# Editing an antibody Fv against an HPr phosphorylation-site protein

A methionine sits on a helix of this target, offering a flexible, nonpolar side chain for an antibody to grip. The target is a PTS HPr component phosphorylation-site protein from Lachnospiraceae bacterium KH1T2, possibly a single domain of it. All structures and binding effects here are model predictions, and experiments might disagree.

Target: MPQSVKVSLGNEKQIKDFLNINMKSDCEIDVVNGQSYVDGKSVIGLMTLNLYEPLEVYVIGNQNEVEEVKERYQNSNLLYTE

Starting Fv: VH: QVQLVQSGAEVKKPGSSVKVSCKASGGSFIKDPASWVRQAPGQGLEWMGWISPVFGLTNYAQKFQGRVIITADESSNTAYMELNSLKSEDTAVYYCAKRDNQRNYPEDNRNVLALAIWGQGTMVTVSS VL: DIVLTQTPLSLPVSLGDQASISCRSSQSLVDSNGNTQLHWYLQKPGQSPKLLIYKVSNRASGVPDRFSGSGSGTDFTLKISRVEAEDLGVYFCSQTDPSLITTFGAGTKLELK

A model of the two together, with the target as the first chain:
Amino acid sequence: MPQSVKVSLGNEKQIKDFLNINMKSDCEIDVVNGQSYVDGKSVIGLMTLNLYEPLEVYVIGNQNEVEEVKERYQNSNLLYTE
Amino acid sequence: QVQLVQSGAEVKKPGSSVKVSCKASGGSFIKDPASWVRQAPGQGLEWMGWISPVFGLTNYAQKFQGRVIITADESSNTAYMELNSLKSEDTAVYYCAKRDNQRNYPEDNRNVLALAIWGQGTMVTVSS
Amino acid sequence: DIVLTQTPLSLPVSLGDQASISCRSSQSLVDSNGNTQLHWYLQKPGQSPKLLIYKVSNRASGVPDRFSGSGSGTDFTLKISRVEAEDLGVYFCSQTDPSLITTFGAGTKLELK
């Protein structure tokens, strides 16, 4: 069962990095929006999100691809830490 | 509480331009799109467009395409709407508006895109 | 382009009356997640619009329970169970699509007979 990661999208650079990482991956990227999901590869979809709070993100794909996406999130300082 | 404060009333001649400002106080609005809506005297509300500063995008209603320019200045937390080639029918009150923070809604019914926060309006009068 | 048609355009009432305002959309407002971004605003004279009802039937903070919204798909209704003087003004329905494009109905003026 895939575990979610928490992502912060607080500025234009973080958003561009998030989109670039997602679009270069074959993984499905689902961003939680209340009781529904937004496609993490959709600019218009991401604009509907509440960017004032950390976002719960599911990265769905084979294990190697999932780990690579999460590593790229970390390297781009996108991962939220409490 | 986020508040939107707009620039003061303006009187303009036909063929000129106007630029209205909308400054957020009590919080930032660069993470949410800001919309501009106008209302001619005695008429309804007419959406003009939005800007998303954090995504670097704008979207204009077809009626205003080519005449409206919506911009934002992140450092001053201010959005701007410029309307060019003014005509008498552009006489209206111009509002900026945005959605509220989703955490201000019940947890089981978020994803609210309604324009909940409105500026006080800016009267623009176009007359000879 | 989504068109919202409000009826009536003018609704004369006496205080204490029930009032009902219709908003019809040219196409379904249900998005792919099952959300319906149909909203109601009240604009009192000389004031900015104020959000009254969001997502069909949810009252905004501070809105009295005499206001109720209902409907689905293309057909929506705002009801006021007992009109008070503070309720007078122009009511707008509005929709927000997933691209954040907003449209408004023409408005319904709630006014004293």

Heavy-chain residues carry the prefix H:, light-chain residues L:, and target residues none. Numbering is sequential along each chain, not by an antibody scheme.

The methionine, Met47, lies among helical Ile15, Val43, Ile44, Leu46 and Thr48, next to a loop running from Leu49 to Glu53. Each variant is built on and compared with the reference, the best design so far.

## H:aspartate 32 to lysine

What this edit does to predicted binding is weaken it sharply. In CDR-H1, H:Asp32 hydrogen-bonds to Tyr52 and rests against it. With lysine, no reliable pose emerges. A longer side chain of opposite charge, unable to accept a hydrogen bond, may suit this spot poorly.

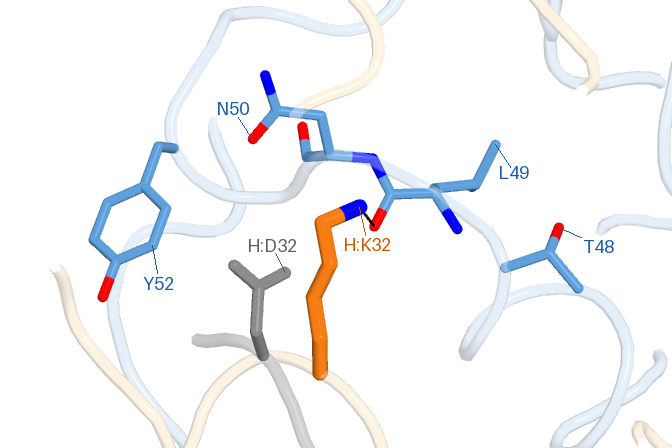
H:aspartate 32 to lysine near Asn50 and Tyr52, with the old side chain gray, the new one orange and target residues blue. Here and below, any dashes link polar atoms that lie close in one sampled model; a bond that most other predictions lack is treated as absent in the text.

## H:proline 33 to lysine and H:valine 54 to alanine

This pair is predicted to make little or no difference to binding. Lysine only grazes Met47, as proline does. In CDR-H2, alanine trades valine's packing on Asn11 and Ile15 for glancing contacts, and H:Arg99 loses its hydrogen bond to the Met47 backbone. Either these losses matter little or the edits offset each other.

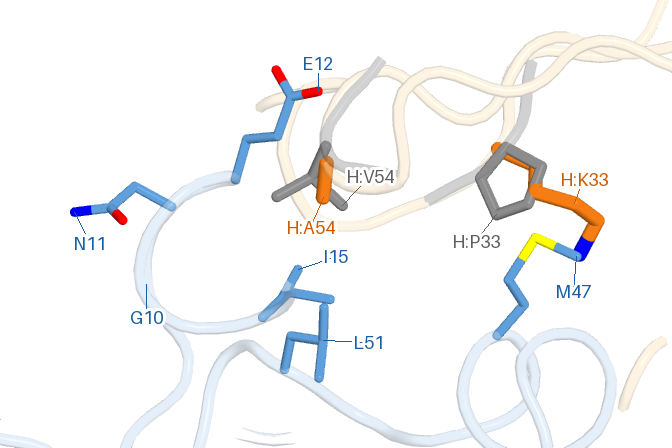
H:valine 54 to alanine and H:proline 33 to lysine, with Asn11, Ile15 and Met47.

## H:phenylalanine 55 to methionine

As a variant of the reference, the methionine design is predicted to be a far weaker binder. H:Phe55 in CDR-H2 lies against Ile15, Val43, Leu46, Met47 and Leu51, whereas methionine yields no dependable pose. Both are hydrophobic, so the broad, rigid ring seems to matter.

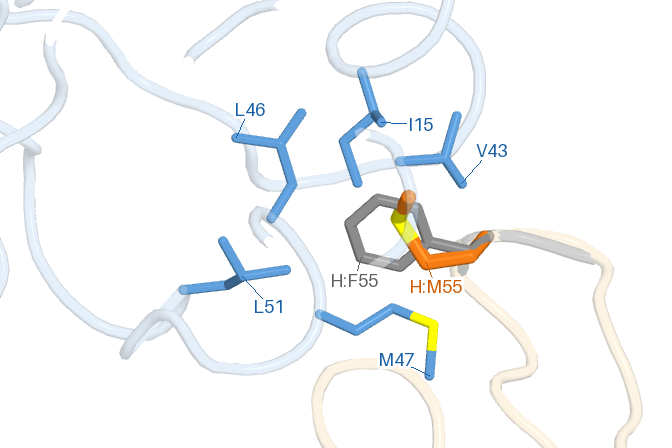
H:phenylalanine 55 to methionine among Ile15, Val43, Leu46, Met47 and Leu51.

## H:leucine 113 to valine

For the binder carrying this edit, modelled association is strongly disfavored relative to the reference. H:Leu113 in CDR-H3 leans on Thr48, and the valine complex cannot be placed with confidence. Shorter and branched closer to the backbone, valine may miss the threonine or distort the loop.

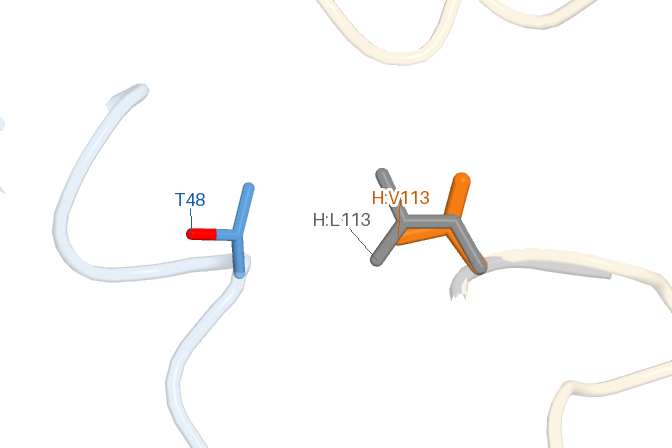
H:leucine 113 to valine beside Thr48.

## H:phenylalanine 55 to glutamate and L:leucine 100 to phenylalanine

What these edits do, basically, is cut predicted binding severely. The reference covers Met47 with both H:Phe55 and CDR-L3's L:Leu100, while the variant has no trustworthy pose. Burying a carboxylate among nonpolar residues should be costly, though the larger light-chain residue could also contribute.

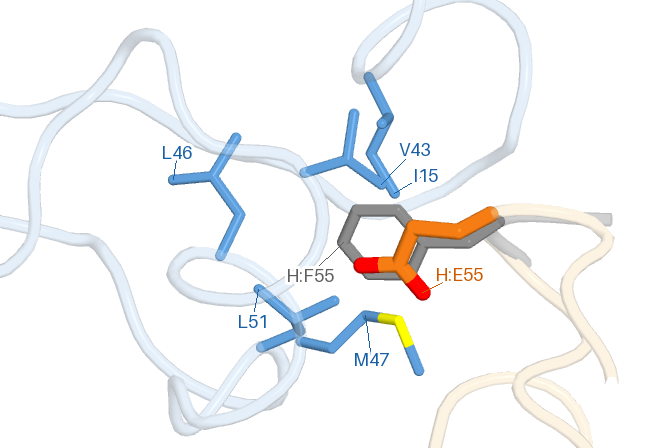
H:phenylalanine 55 to glutamate near Ile15, Leu46 and Met47, with the variant overlaid on the earlier design's pose.

## H:phenylalanine 55 to tyrosine

What tyrosine does to computed binding is weaken it greatly. It preserves the ring that sits against Ile15, Leu46 and their neighbors, yet gives no convincing pose. The added hydroxyl may lack room or a hydrogen-bonding partner in this oily patch.

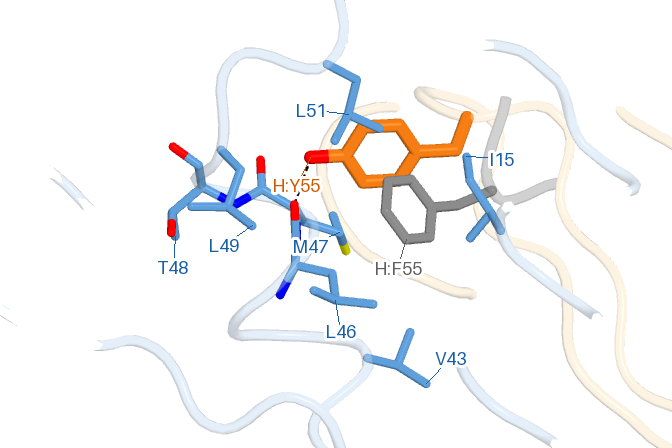
H:phenylalanine 55 to tyrosine among Ile15, Val43, Leu46, Met47 and Leu51.

## H:proline 33 to isoleucine

This edit is predicted to improve binding a great deal, and the variant becomes the reference. Where proline skims Met47, isoleucine presses against it. H:Lys31 gains hydrogen bonds with the Leu51 backbone and Tyr52, and L:Leu100 reaches Ile44, although H:Arg99 lets go of the Met47 backbone. Better burial of the methionine is a plausible cause, perhaps helped by freeing the loop from proline's constraint.

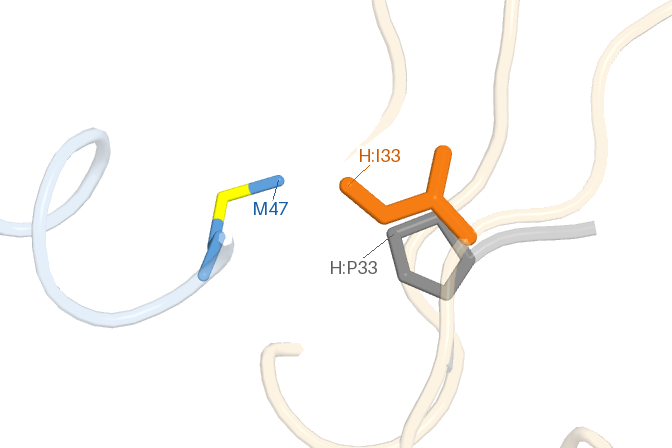
H:proline 33 to isoleucine beside Met47.

## H:phenylalanine 29 to serine, H:lysine 31 to tyrosine and H:isoleucine 33 to serine

As a variant of the reference, this design is expected to bind far more weakly. Beforehand, H:Phe29 brushes Tyr52, H:Lys31 lies along Gly10, Leu51 and Tyr52, and H:Ile33 covers Met47. Afterward, the pose is uncertain. Losing nonpolar bulk beside Met47 could explain this, but no edit can be singled out.

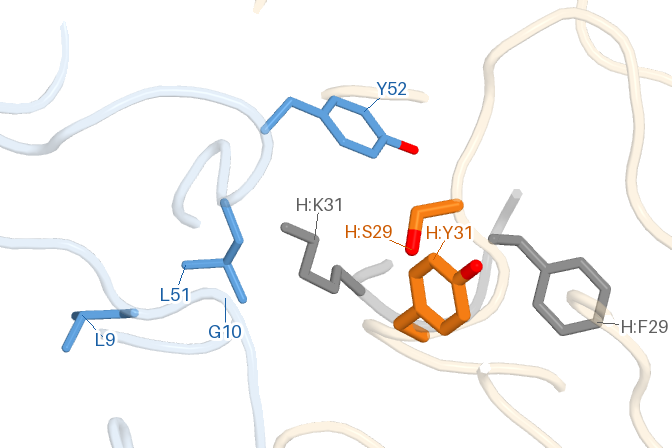
H:lysine 31 to tyrosine and H:phenylalanine 29 to serine, with Gly10, Leu51 and Tyr52.

## H:asparagine 111 to glycine, H:leucine 113 to tyrosine and L:asparagine 33 to glutamate

For the binder carrying these edits, predicted association is heavily disfavored. Glycine gives up H:Asn111's hydrogen bond and packing with the target's Asn33. Tyrosine still meets Thr48, but L:Glu33 in CDR-L1 loses a faint contact with Tyr37, and L:Leu100 slips off Met47. Any of these changes may contribute.

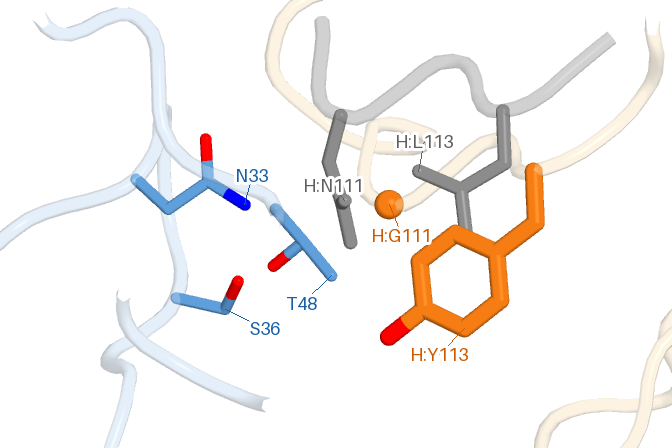
H:asparagine 111 to glycine and H:leucine 113 to tyrosine, with the target's Asn33, Ser36 and Thr48.

## H:isoleucine 33 to phenylalanine

What this edit does, basically, is leave predicted binding as it was, so isoleucine stays. Phenylalanine also covers Met47. Hydrogen bonds appear from H:Ser28 to Tyr52, H:Arg99 to the Met47 backbone and H:Gln102 to the Thr48 backbone, while H:Gln102 stops packing on Asn50. The position apparently accepts different hydrophobic shapes, and extra hydrogen bonds need not bring a net gain.

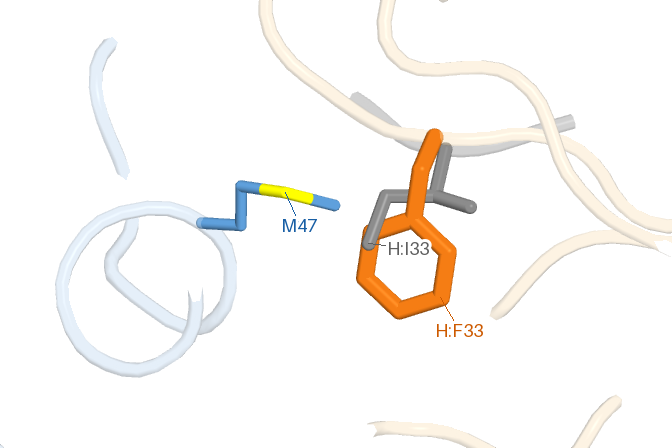
H:isoleucine 33 to phenylalanine beside Met47.

## H:arginine 99 to histidine

What histidine does to modelled binding is weaken it drastically. From CDR-H3, H:Arg99 rests on Thr48 and hydrogen-bonds to the backbone of Thr48 and Leu49. The variant finds no reliable pose. Arginine's reach and hydrogen-bond donors suit carbonyls exposed at a helix end, which the shorter histidine likely cannot engage as well.

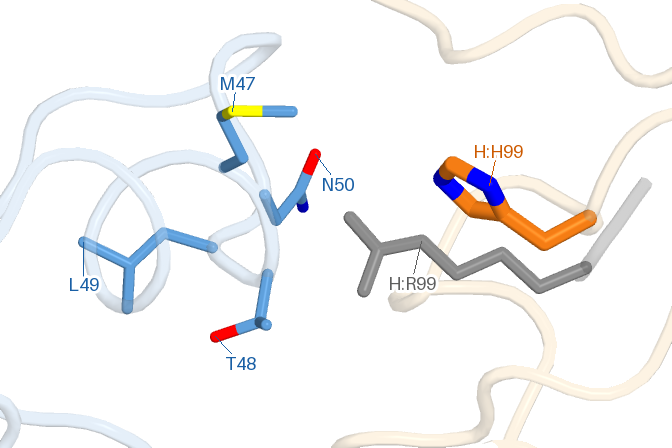
H:arginine 99 to histidine near Met47, Thr48 and Leu49.

## H:tryptophan 50 to valine and H:asparagine 111 to glutamine

This pair is expected to impair binding severely. H:Trp50 in CDR-H2 covers Ile44 and Met47, and H:Asn111 hydrogen-bonds to the target's Asn33. The variant's placement is unresolved. Valine could leave a cavity and glutamine could overshoot its partner, but their effects cannot be separated.

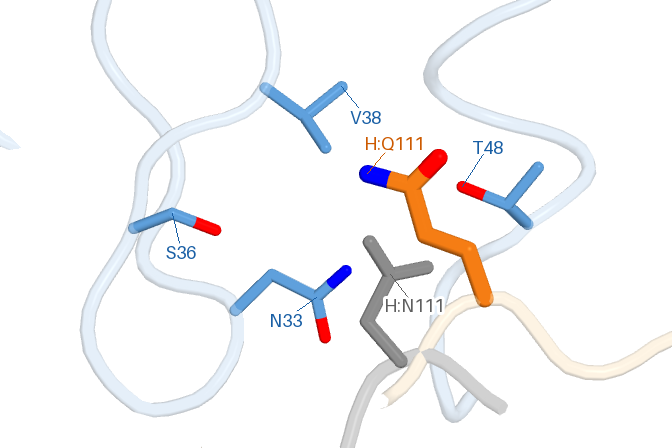
H:asparagine 111 to glutamine near the target's Asn33, Ser36 and Val38.

## H:lysine 31 to leucine and L:isoleucine 101 to arginine

As a variant of the reference, this design is a stronger predicted binder, and both edits carry forward. Leucine keeps lysine's packing on Gly10, Leu51 and Tyr52 without its hydrogen bonds, and H:Asn111 stops packing on the target's Asn33. Neither residue at L:101 steadily touches the target. Leucine may cover this surface without the cost of partly burying a charge, though an indirect effect of the arginine remains possible.

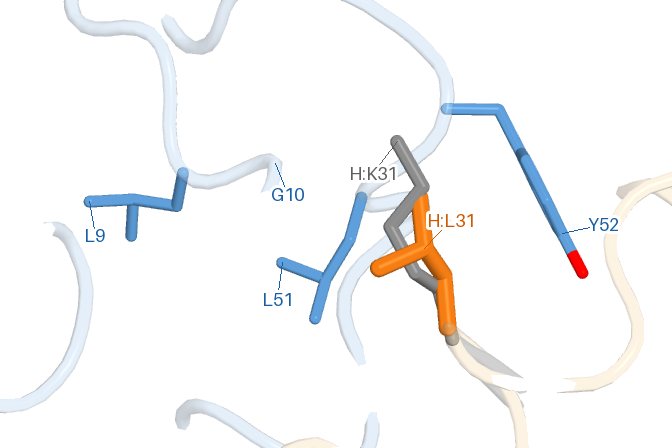
H:lysine 31 to leucine beside Gly10, Leu51 and Tyr52.

## H:phenylalanine 55 to methionine, on the updated reference

For the binder carrying this edit, computed association is disfavored relative to the reference. This time methionine has a defined pose, touching Ile15, Leu46 and Met47 but missing phenylalanine's contacts with Val43 and Leu51. The penalty is milder than before, perhaps because the intervening edits steady the complex.

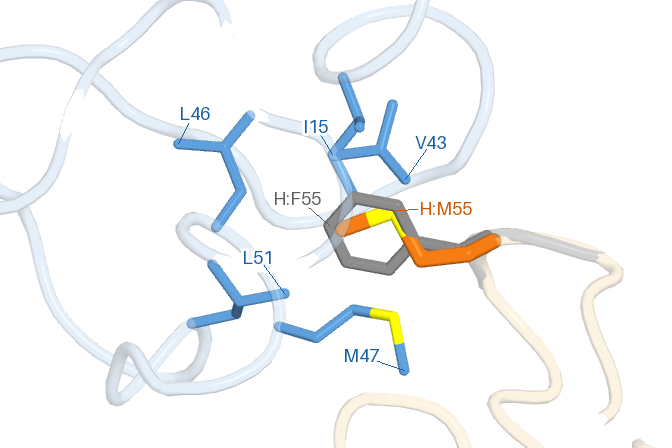
H:phenylalanine 55 to methionine, with Ile15, Val43, Leu46, Met47 and Leu51.

## H:glycine 27 to leucine, H:phenylalanine 29 to methionine and L:asparagine 33 to histidine

What these edits do, basically, is boost predicted binding, and all are kept. Leucine reaches Tyr52 where glycine has no lasting contact, and H:Asp32 settles against the same ring. H:Met29 and L:His33 lose their predecessors' light touches on Tyr52 and Tyr37, respectively. Fuller coverage of Tyr52 is a reasonable explanation, although no variant isolates it.

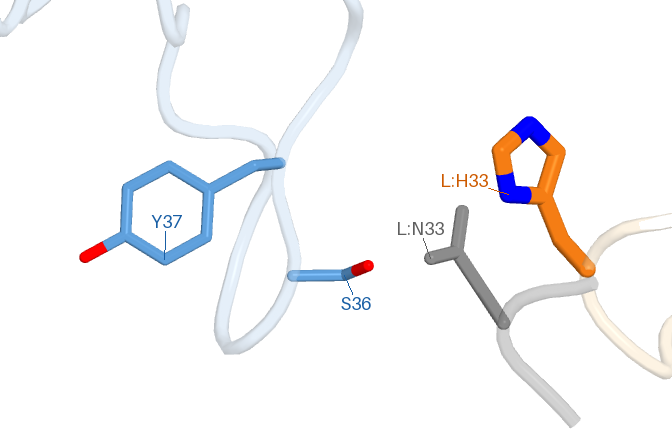
L:asparagine 33 to histidine near Ser36 and Tyr37.

## The resulting design

That variant is the best overall, with a confidently modelled interface and predicted binding far stronger than the starting Fv's. It carries H:Leu27, H:Met29, H:Leu31, H:Ile33, L:His33 and L:Arg101.

Final Fv: VH: QVQLVQSGAEVKKPGSSVKVSCKASGLSMILDIASWVRQAPGQGLEWMGWISPVFGLTNYAQKFQGRVIITADESSNTAYMELNSLKSEDTAVYYCAKRDNQRNYPEDNRNVLALAIWGQGTMVTVSS VL: DIVLTQTPLSLPVSLGDQASISCRSSQSLVDSHGNTQLHWYLQKPGQSPKLLIYKVSNRASGVPDRFSGSGSGTDFTLKISRVEAEDLGVYFCSQTDPSLRTTFGAGTKLELK

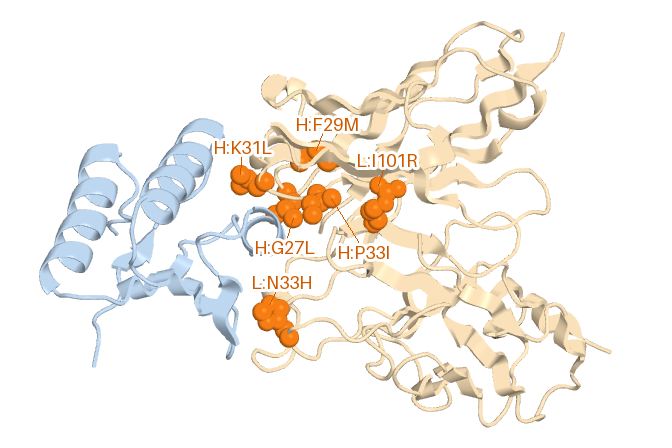
The whole final complex, with the target pale blue, the binder pale orange and side chains that differ from the start as orange spheres.

## What the target wants from a binder

The predictions favor a hydrophobic enclosure around Met47, built from H:Trp50, H:Phe55, L:Leu100 and isoleucine or phenylalanine at H:33. Phenylalanine is the preferred residue tested at H:55, where it also covers Ile15, Val43 and Leu46.

Around Thr48, they favor leucine at H:113 and arginine at H:99, which reaches the target's backbone. Around Tyr52, they favor keeping H:Asp32 and adding leucines at H:27 and H:31, though the evidence for both leucines comes from combined edits. Polar contacts complete the modelled rim, including H:Asn101 with Asn50 and a salt bridge from H:Arg103 to Glu53, neither tested directly.

The predictions argue against methionine, tyrosine and probably a charge at H:55, lysine at H:32, and the shorter histidine at H:99 or valine at H:113. They also warrant caution in changing H:Trp50 or H:Asn111, which are edited only in combinations that fare poorly.